The target was an ABM domain-containing protein from Reichenbachiella: MYRVIWRYRVESERIKDFLKVYDSKGDWVQLFSKSPDYVKTELFCETETNQMFITIDYWTSKEAYQEFYKKHKKEVDLIDALGDNMTSLEERVAELMT

Starting nanobody, numbered sequentially along the chain: QVQLVESGGGLVQAGGSLRLSCTASGYPFSLLAMAWYRQAPGKERELVAAINTNGVTGYADSVKGRFTISRDNTKNTVSLQMDSLKPEDTAVYYCNALVFDDRDGDVEYFWGQGTQVTVSS

Modelled complex:
Amino acid sequence: MYRVIWRYRVESERIKDFLKVYDSKGDWVQLFSKSPDYVKTELFCETETNQMFITIDYWTSKEAYQEFYKKHKKEVDLIDALGDNMTSLEERVAELMT
Amino acid sequence: QVQLVESGGGLVQAGGSLRLSCTASGYPFSLLAMAWYRQAPGKERELVAAINTNGVTGYADSVKGRFTISRDNTKNTVSLQMDSLKPEDTAVYYCNALVFDDRDGDVEYFWGQGTQVTVSS
């Protein structure tokens, strides 16, 4: 099981739009769900004192994750464009293997 | 099966404005993610603007603050308002629809025939 952990700082006026793209019914999950190697995405909001969000993407393997991004670069770039002006920070926190 | 028809292209002076329109048919419009792409001569087709089914918008850096994408689900249209046009915006502009079926289906793209935008200096 391969996990990718992302962390985002979201502009306060854009949180509703961020959730529409990044939550379990959002554009990322809709795209990833086209792969039989995609498992799920979990979205977490830190405490109400800041605008930090964490996603955990679950894949059967790192290789499947990398191949999907290469195959679907156009879709990835489109969804990245939706998110690009909503966040002031976007970082890959960790990659985990089990 | 998704059909896309663009309109609104033409010749305009630098600093001018145009509004492109695209009408979709053959699929429930509210379920389509919509985008505008453009292709200048000798260049690859590039994303200009996108709007998802929830109305969230995104833009290429080169057009931010000048272009506005919008959708009207009652008229089955997506529009691109292009302000402060520059000669480098000269291209064929293509309407694009992205269909996410269910989890078992592939991602499908549908393209219009394109509309020419020419910006003179």

All structures and binding outcomes reported here were predicted, not measured.

The D102P/D106E variant's predicted affinity for the target decreased sharply. Both CDR3 positions only grazed target Lys34, before and after, so the contacts did not explain the loss. Proline may have restricted the shape of the loop. The starting design remained the reference.

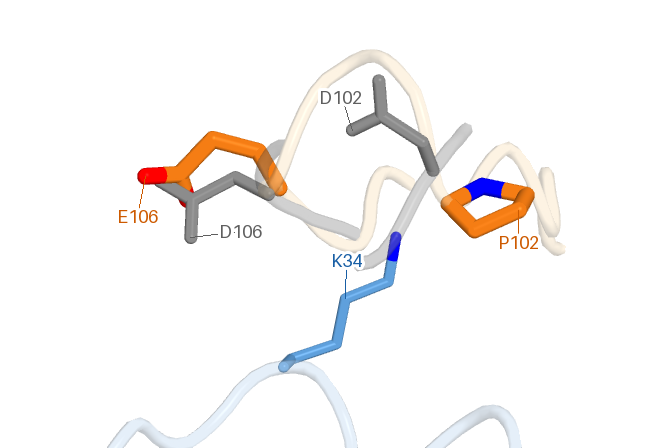
D102P and D106E near target Lys34, with old side chains in gray, new ones in orange and target residues in blue. The close-ups each come from a single predicted structure, whose polar contacts are dashed; the text goes by what most predictions agree on, which may be fewer bonds.

Carrying N54D, V56Y and T57A, the binder was predicted to bind far worse than the reference. In the reference's CDR2, Asn54 lay against target Lys20, Val56 nestled among target Asp17, Lys20, Val21 and Met86, and Thr57 made only marginal contact. The variant could not be placed reliably on the target. Tyrosine may have been too bulky for the valine's site, although its effect was not isolated.

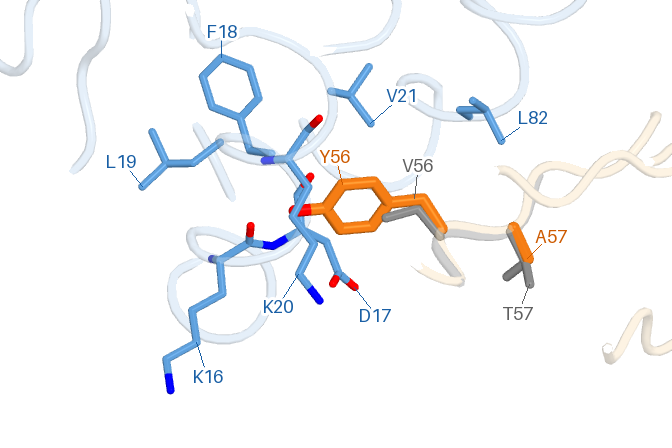
V56Y and T57A laid onto the earlier design's pose, with target residues including Asp17, Lys20, Val21 and Leu82.

With R103F and V107W, predicted binding went down. Binder Val107 had rested against target Lys34 and Glu75, and tryptophan also reached target Leu31 and His72. Binder Phe103 brushed Lys34, where arginine had lacked a steady partner, and binder Val56 gained contact with target Leu82. These broader contacts did not account for the decline.

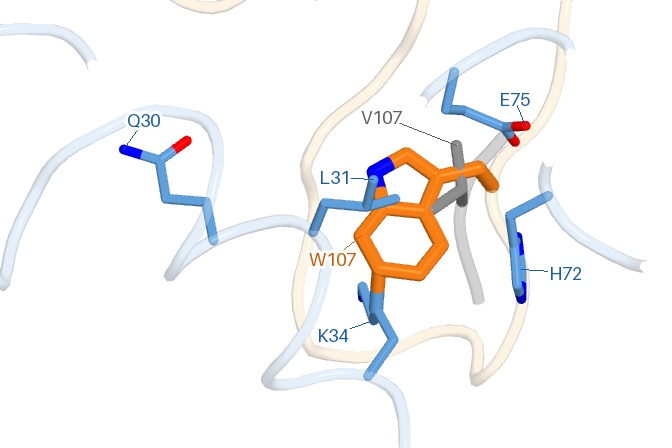
V107W with target Gln30, Leu31, Lys34, His72 and Glu75.

For the F100H/G105I variant, computed affinity relative to the reference fell steeply. Binder Phe100 had covered target Gln30, Leu31 and Lys34, whereas histidine lost the lysine. Binder position 105 stayed peripheral, and the backbone of binder Asp104 gained a hydrogen bond to Lys34. A smaller, more polar ring plausibly suited the leucine and the lysine's aliphatic stem less well.

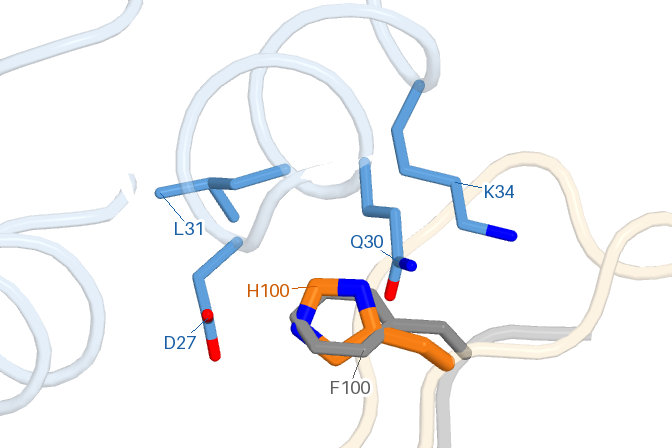
F100H with target Asp27, Gln30, Leu31 and Lys34.

Modeling suggested that N52R, D101E and G105N greatly loosened binding versus the reference. Binder Asn52 had hydrogen-bonded to target Asp27 and lain against target Leu82, while binder Asp101 and Gly105 only skimmed target Lys34. No dependable binding arrangement emerged. Despite a charge complementary to Asp27, arginine may have been too long to replace asparagine.

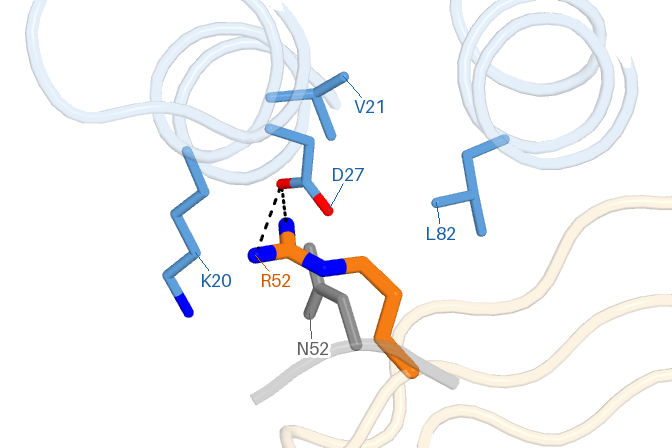
N52R with target Lys20, Val21, Asp27 and Leu82.

The N54G/D104S/G105N variant's predicted affinity increased. Where binder Asn54 had leaned on target Lys20, Gly54 formed a backbone hydrogen bond to it, perhaps aided by glycine's conformational freedom. Binder position 104, previously without a steady partner, hydrogen-bonded through its backbone to target Lys34, and position 105 remained marginal. Binder Val56 lost target Met86, and binder Val107 lost Lys34. The new bonds may have outweighed these losses. All three changes were carried into the new reference.

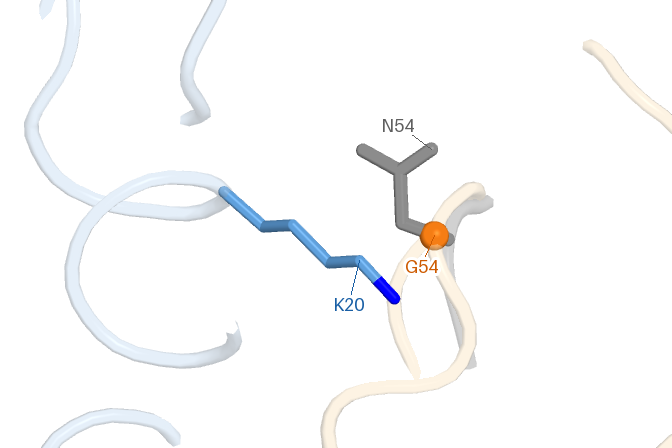
N54G with target Lys20.

Carrying N52Y, V56I and Y109H, the binder was expected to bind far worse than the reference. Each replaced residue had been engaged: Asn52 with target Asp27 and Leu82, Val56 with target Asp17, Lys20 and Val21, and Tyr109 with target Lys74 and, through hydrogen bonds, Glu75. The variant's placement was uncertain. Crowding by the larger CDR2 side chains was one possible cause.

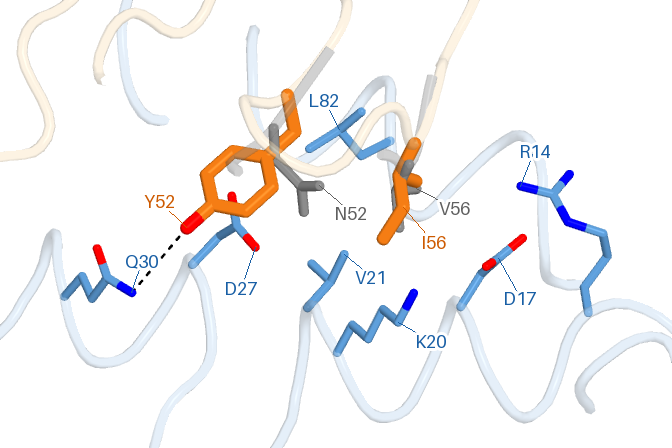
N52Y and V56I with target residues including Asp17, Lys20, Val21, Asp27 and Leu82.

With A33I and Y109D, predicted binding went up. In CDR1, Ile33 reached target Leu78, whereas alanine had made no lasting contact. Binder Asp109 traded the tyrosine's packing and hydrogen bonds for a salt bridge with target Lys74, though it sat near the like-charged target Glu75. Elsewhere, binder Tyr37, Leu47 and Val56 gained contact with target Lys74, Leu78 and Met86, respectively. Better burial of Leu78 and the new charge pair could both have contributed. This variant became the reference.

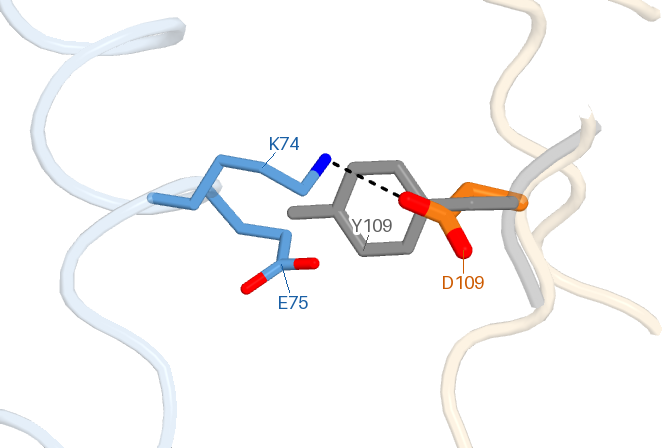
Y109D with target Lys74 and Glu75.

For the I33K/F100L/S104D variant, computed affinity stayed about level with the reference. Binder Lys33 exchanged the contact with target Leu78 for a salt bridge to target Asp27 and a hydrogen bond to target Gln30, possibly an even trade. Binder Leu100 retained the phenylalanine's partners, suggesting that an aromatic ring was dispensable, and Asp104 kept the backbone bond to target Lys34. The changes were not adopted.

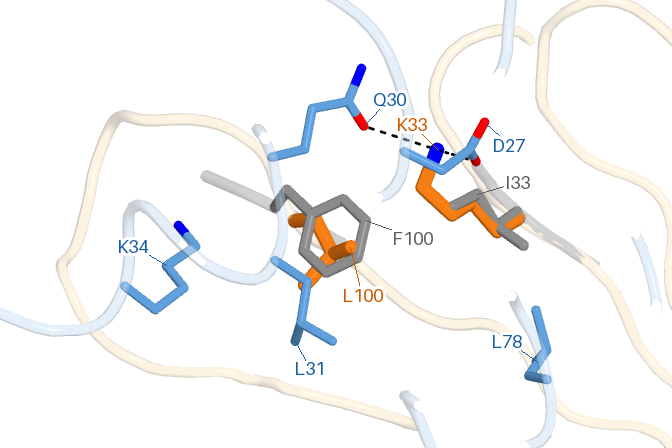
I33K and F100L with target Asp27, Gln30, Leu31, Lys34 and Leu78.

The modeled complex suggested that R103D and D106E left binding essentially unchanged. Binder position 103 had no stable target contact with either charge, and position 106 stayed at the fringe. Target Lys34 lost its hydrogen bond to the backbone of binder Asp101 but gained one to that of Phe100, along with a salt bridge to binder Asp102. The loop appeared able to hold this lysine in alternative ways. The reference was retained.

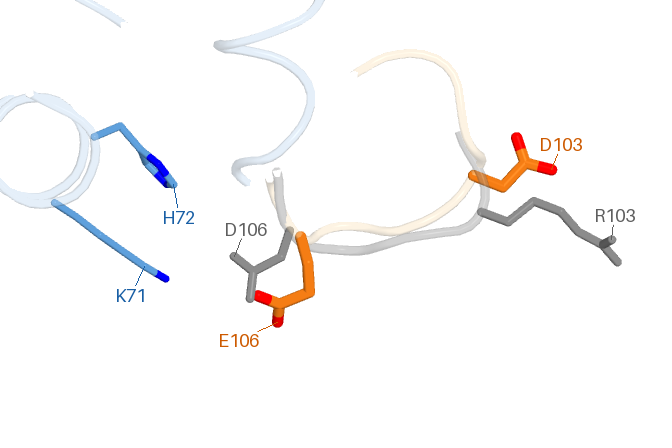
R103D and D106E with target Lys71 and His72.

The G55A/D101S/D106E variant's predicted affinity was roughly maintained, and the reference stood. Binder Ser101 preserved the aspartate's hydrogen bond to target Lys34, consistent with a bond made by the backbone. Binder position 55 still lacked a steady contact, and Glu106 merely grazed Lys34. The repeated tolerance of D106E pointed to D102P as the likelier cause of the first variant's loss, although the backgrounds differed.

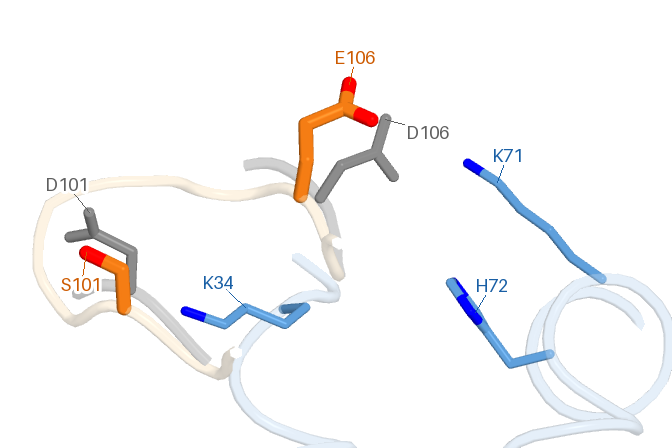
D101S and D106E with target Lys34, Lys71 and His72.

Carrying N52M, F100H and N105W, the binder was predicted to bind far worse than the reference. No reliable complex was obtained, so the new contacts were unknown. Methionine could not be expected to reproduce the hydrogen bond from binder Asn52 to target Asp27, and histidine made the side chain that had faced target Leu31 more polar. Tryptophan added bulk where binder Asn105 had scarcely met target Lys34. Any of these could have contributed.

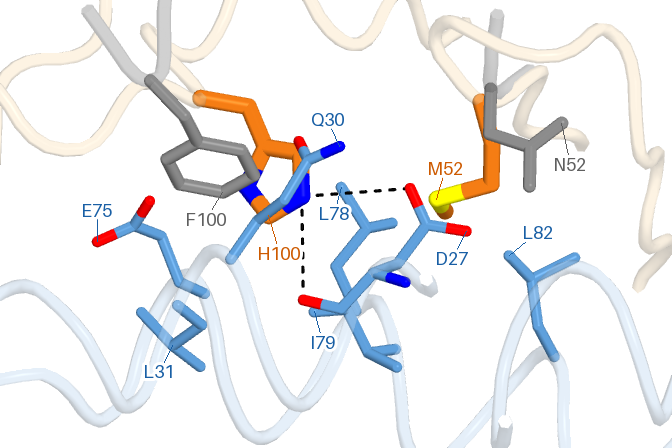
N52M and F100H with target residues including Asp27, Gln30, Leu31 and Leu82.

With I33Y, F100P and D106E, predicted binding went down markedly. Binder Tyr33 kept target Leu78 and hydrogen-bonded to target Asp27, but Pro100 lost target Leu31 and only brushed Gln30 and Lys34. Binder Glu106, Thr57 and Asn105 gained hydrogen bonds to the target. Meanwhile, binder Leu47 and Asn52 lost their packing against Leu78 and Asp27, respectively, and binder Gly54 lost its bond to target Lys20. The added polar contacts apparently could not offset the disruption at position 100 and elsewhere.

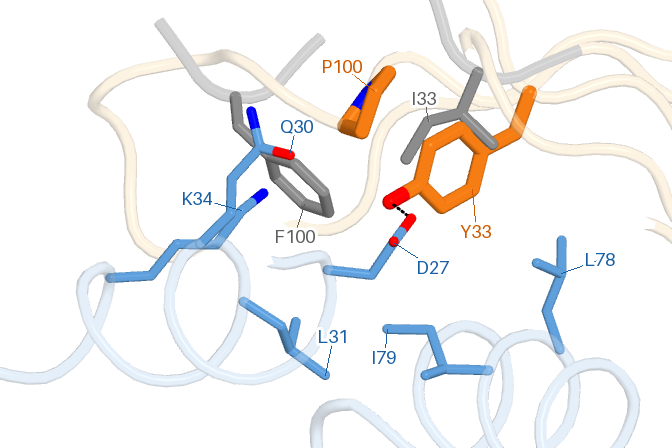
I33Y and F100P with target residues including Asp27, Gln30, Leu31, Lys34 and Leu78.

For the F100L/D101Y/D109Q variant, expected affinity stayed about level with the reference. Binder Leu100 lay against target Asp27, Gln30 and Leu31, with its backbone bonded to target Lys34. Binder Tyr101 gave up that lysine to hydrogen-bond with Asp27 and rest on Gln30. Binder Gln109 replaced the salt bridge to target Lys74 with a hydrogen bond to target Glu75, removing the like-charge pairing. Framework contacts with target Lys74 and Leu78 disappeared, while binder Asp102 paired with Lys34 and Val107 reached Leu31. Gains and losses seemed to cancel, and the reference was kept.

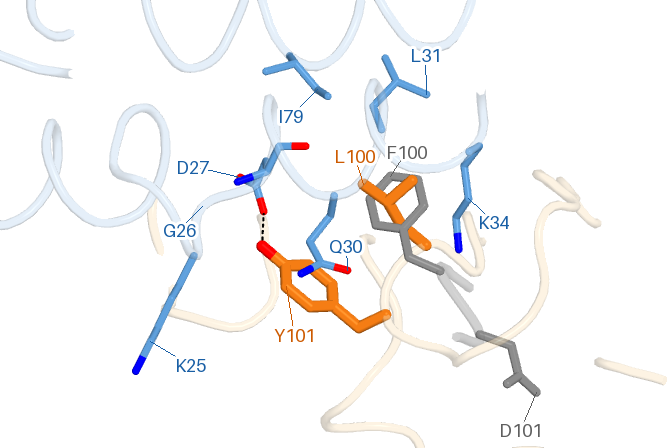
F100L and D101Y with target residues including Asp27, Gln30, Leu31 and Lys34.

Modeling suggested that G58L, L98K and D109L loosened binding severely versus the reference. Binder Gly58 had lightly touched target Ala81 and Leu82, Leu98 had rested on target Glu75, and Asp109 had paired with target Lys74. The variant had no well-defined position on the target. Crowding at position 58, a new positive charge at 98 and removal of the salt bridge were all plausible causes.

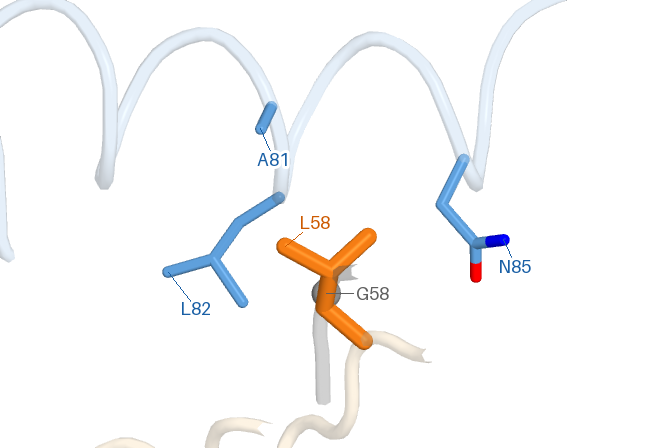
G58L with target Ala81, Leu82 and Asn85.

The I51F/N96Q/V107E variant's predicted affinity decreased greatly. Binder Val107 had fitted against target Lys34, His72 and Glu75, whereas glutamate only skimmed Lys34, and binder Asp101 lost its backbone bond to that lysine. Binder positions 51 and 96 made little or no target contact before or after. Lost packing and repulsion from Glu75 offered an explanation, though effects on the nanobody's own fold could not be excluded.

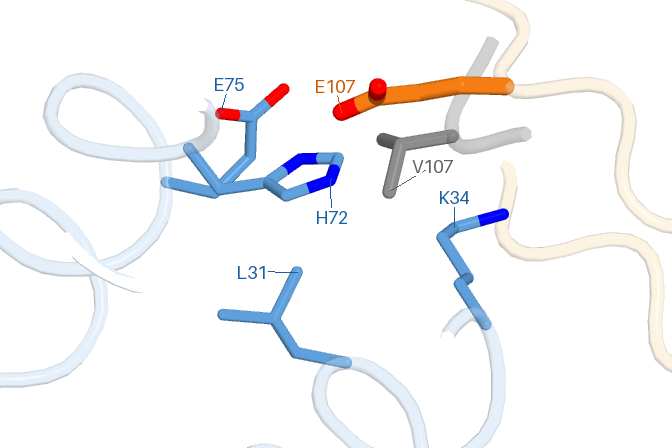
V107E with target Leu31, Lys34, His72 and Glu75.

The best design overall carried A33I, N54G, D104S, G105N and Y109D. Its interface was modeled with confidence, and it was predicted to bind far better than the starting nanobody.

Final sequence: QVQLVESGGGLVQAGGSLRLSCTASGYPFSLLIMAWYRQAPGKERELVAAINTGGVTGYADSVKGRFTISRDNTKNTVSLQMDSLKPEDTAVYYCNALVFDDRSNDVEDFWGQGTQVTVSS

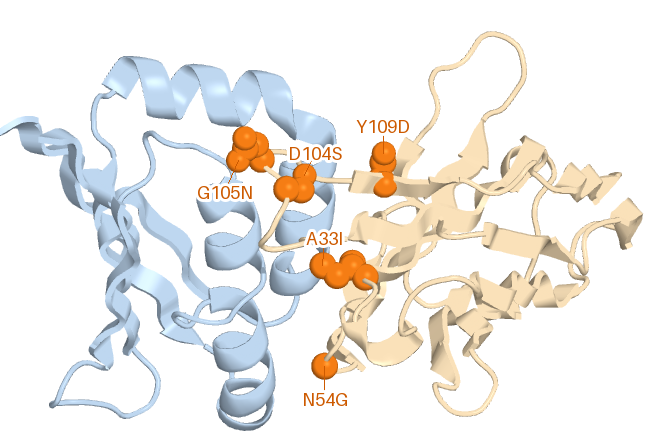
The whole final complex, with the target in pale blue, the binder in pale orange and side chains that differ from the start as orange spheres.

Because changes always came in groups, the preferences at individual positions remained inferences. In CDR2, the predictions favored compact residues: Asn52 hydrogen-bonding to target Asp27, Gly54 offering its backbone to target Lys20, and Val56 seated by target Val21, Leu82 and Met86. They also favored nonpolar cover of target Leu78 by binder Ile33, Leu47 and Ala50, although a variant with Lys33 paired to Asp27 did about as well.

In CDR3, the predictions favored phenylalanine or leucine at position 100 against target Leu31, valine at 107, and backbone hydrogen bonds to target Lys34, with latitude in the side chains at 101, 103, 104 and 106. Aspartate or glutamine at 109 suited target Lys74 and Glu75, which binder Tyr37, Leu98 and Trp111 helped to cover. The changes to avoid, seen only in variants with weaker predicted binding, included larger residues at 52, 56 or 58, histidine or proline at 100, proline at 102, and tryptophan or glutamate at 107.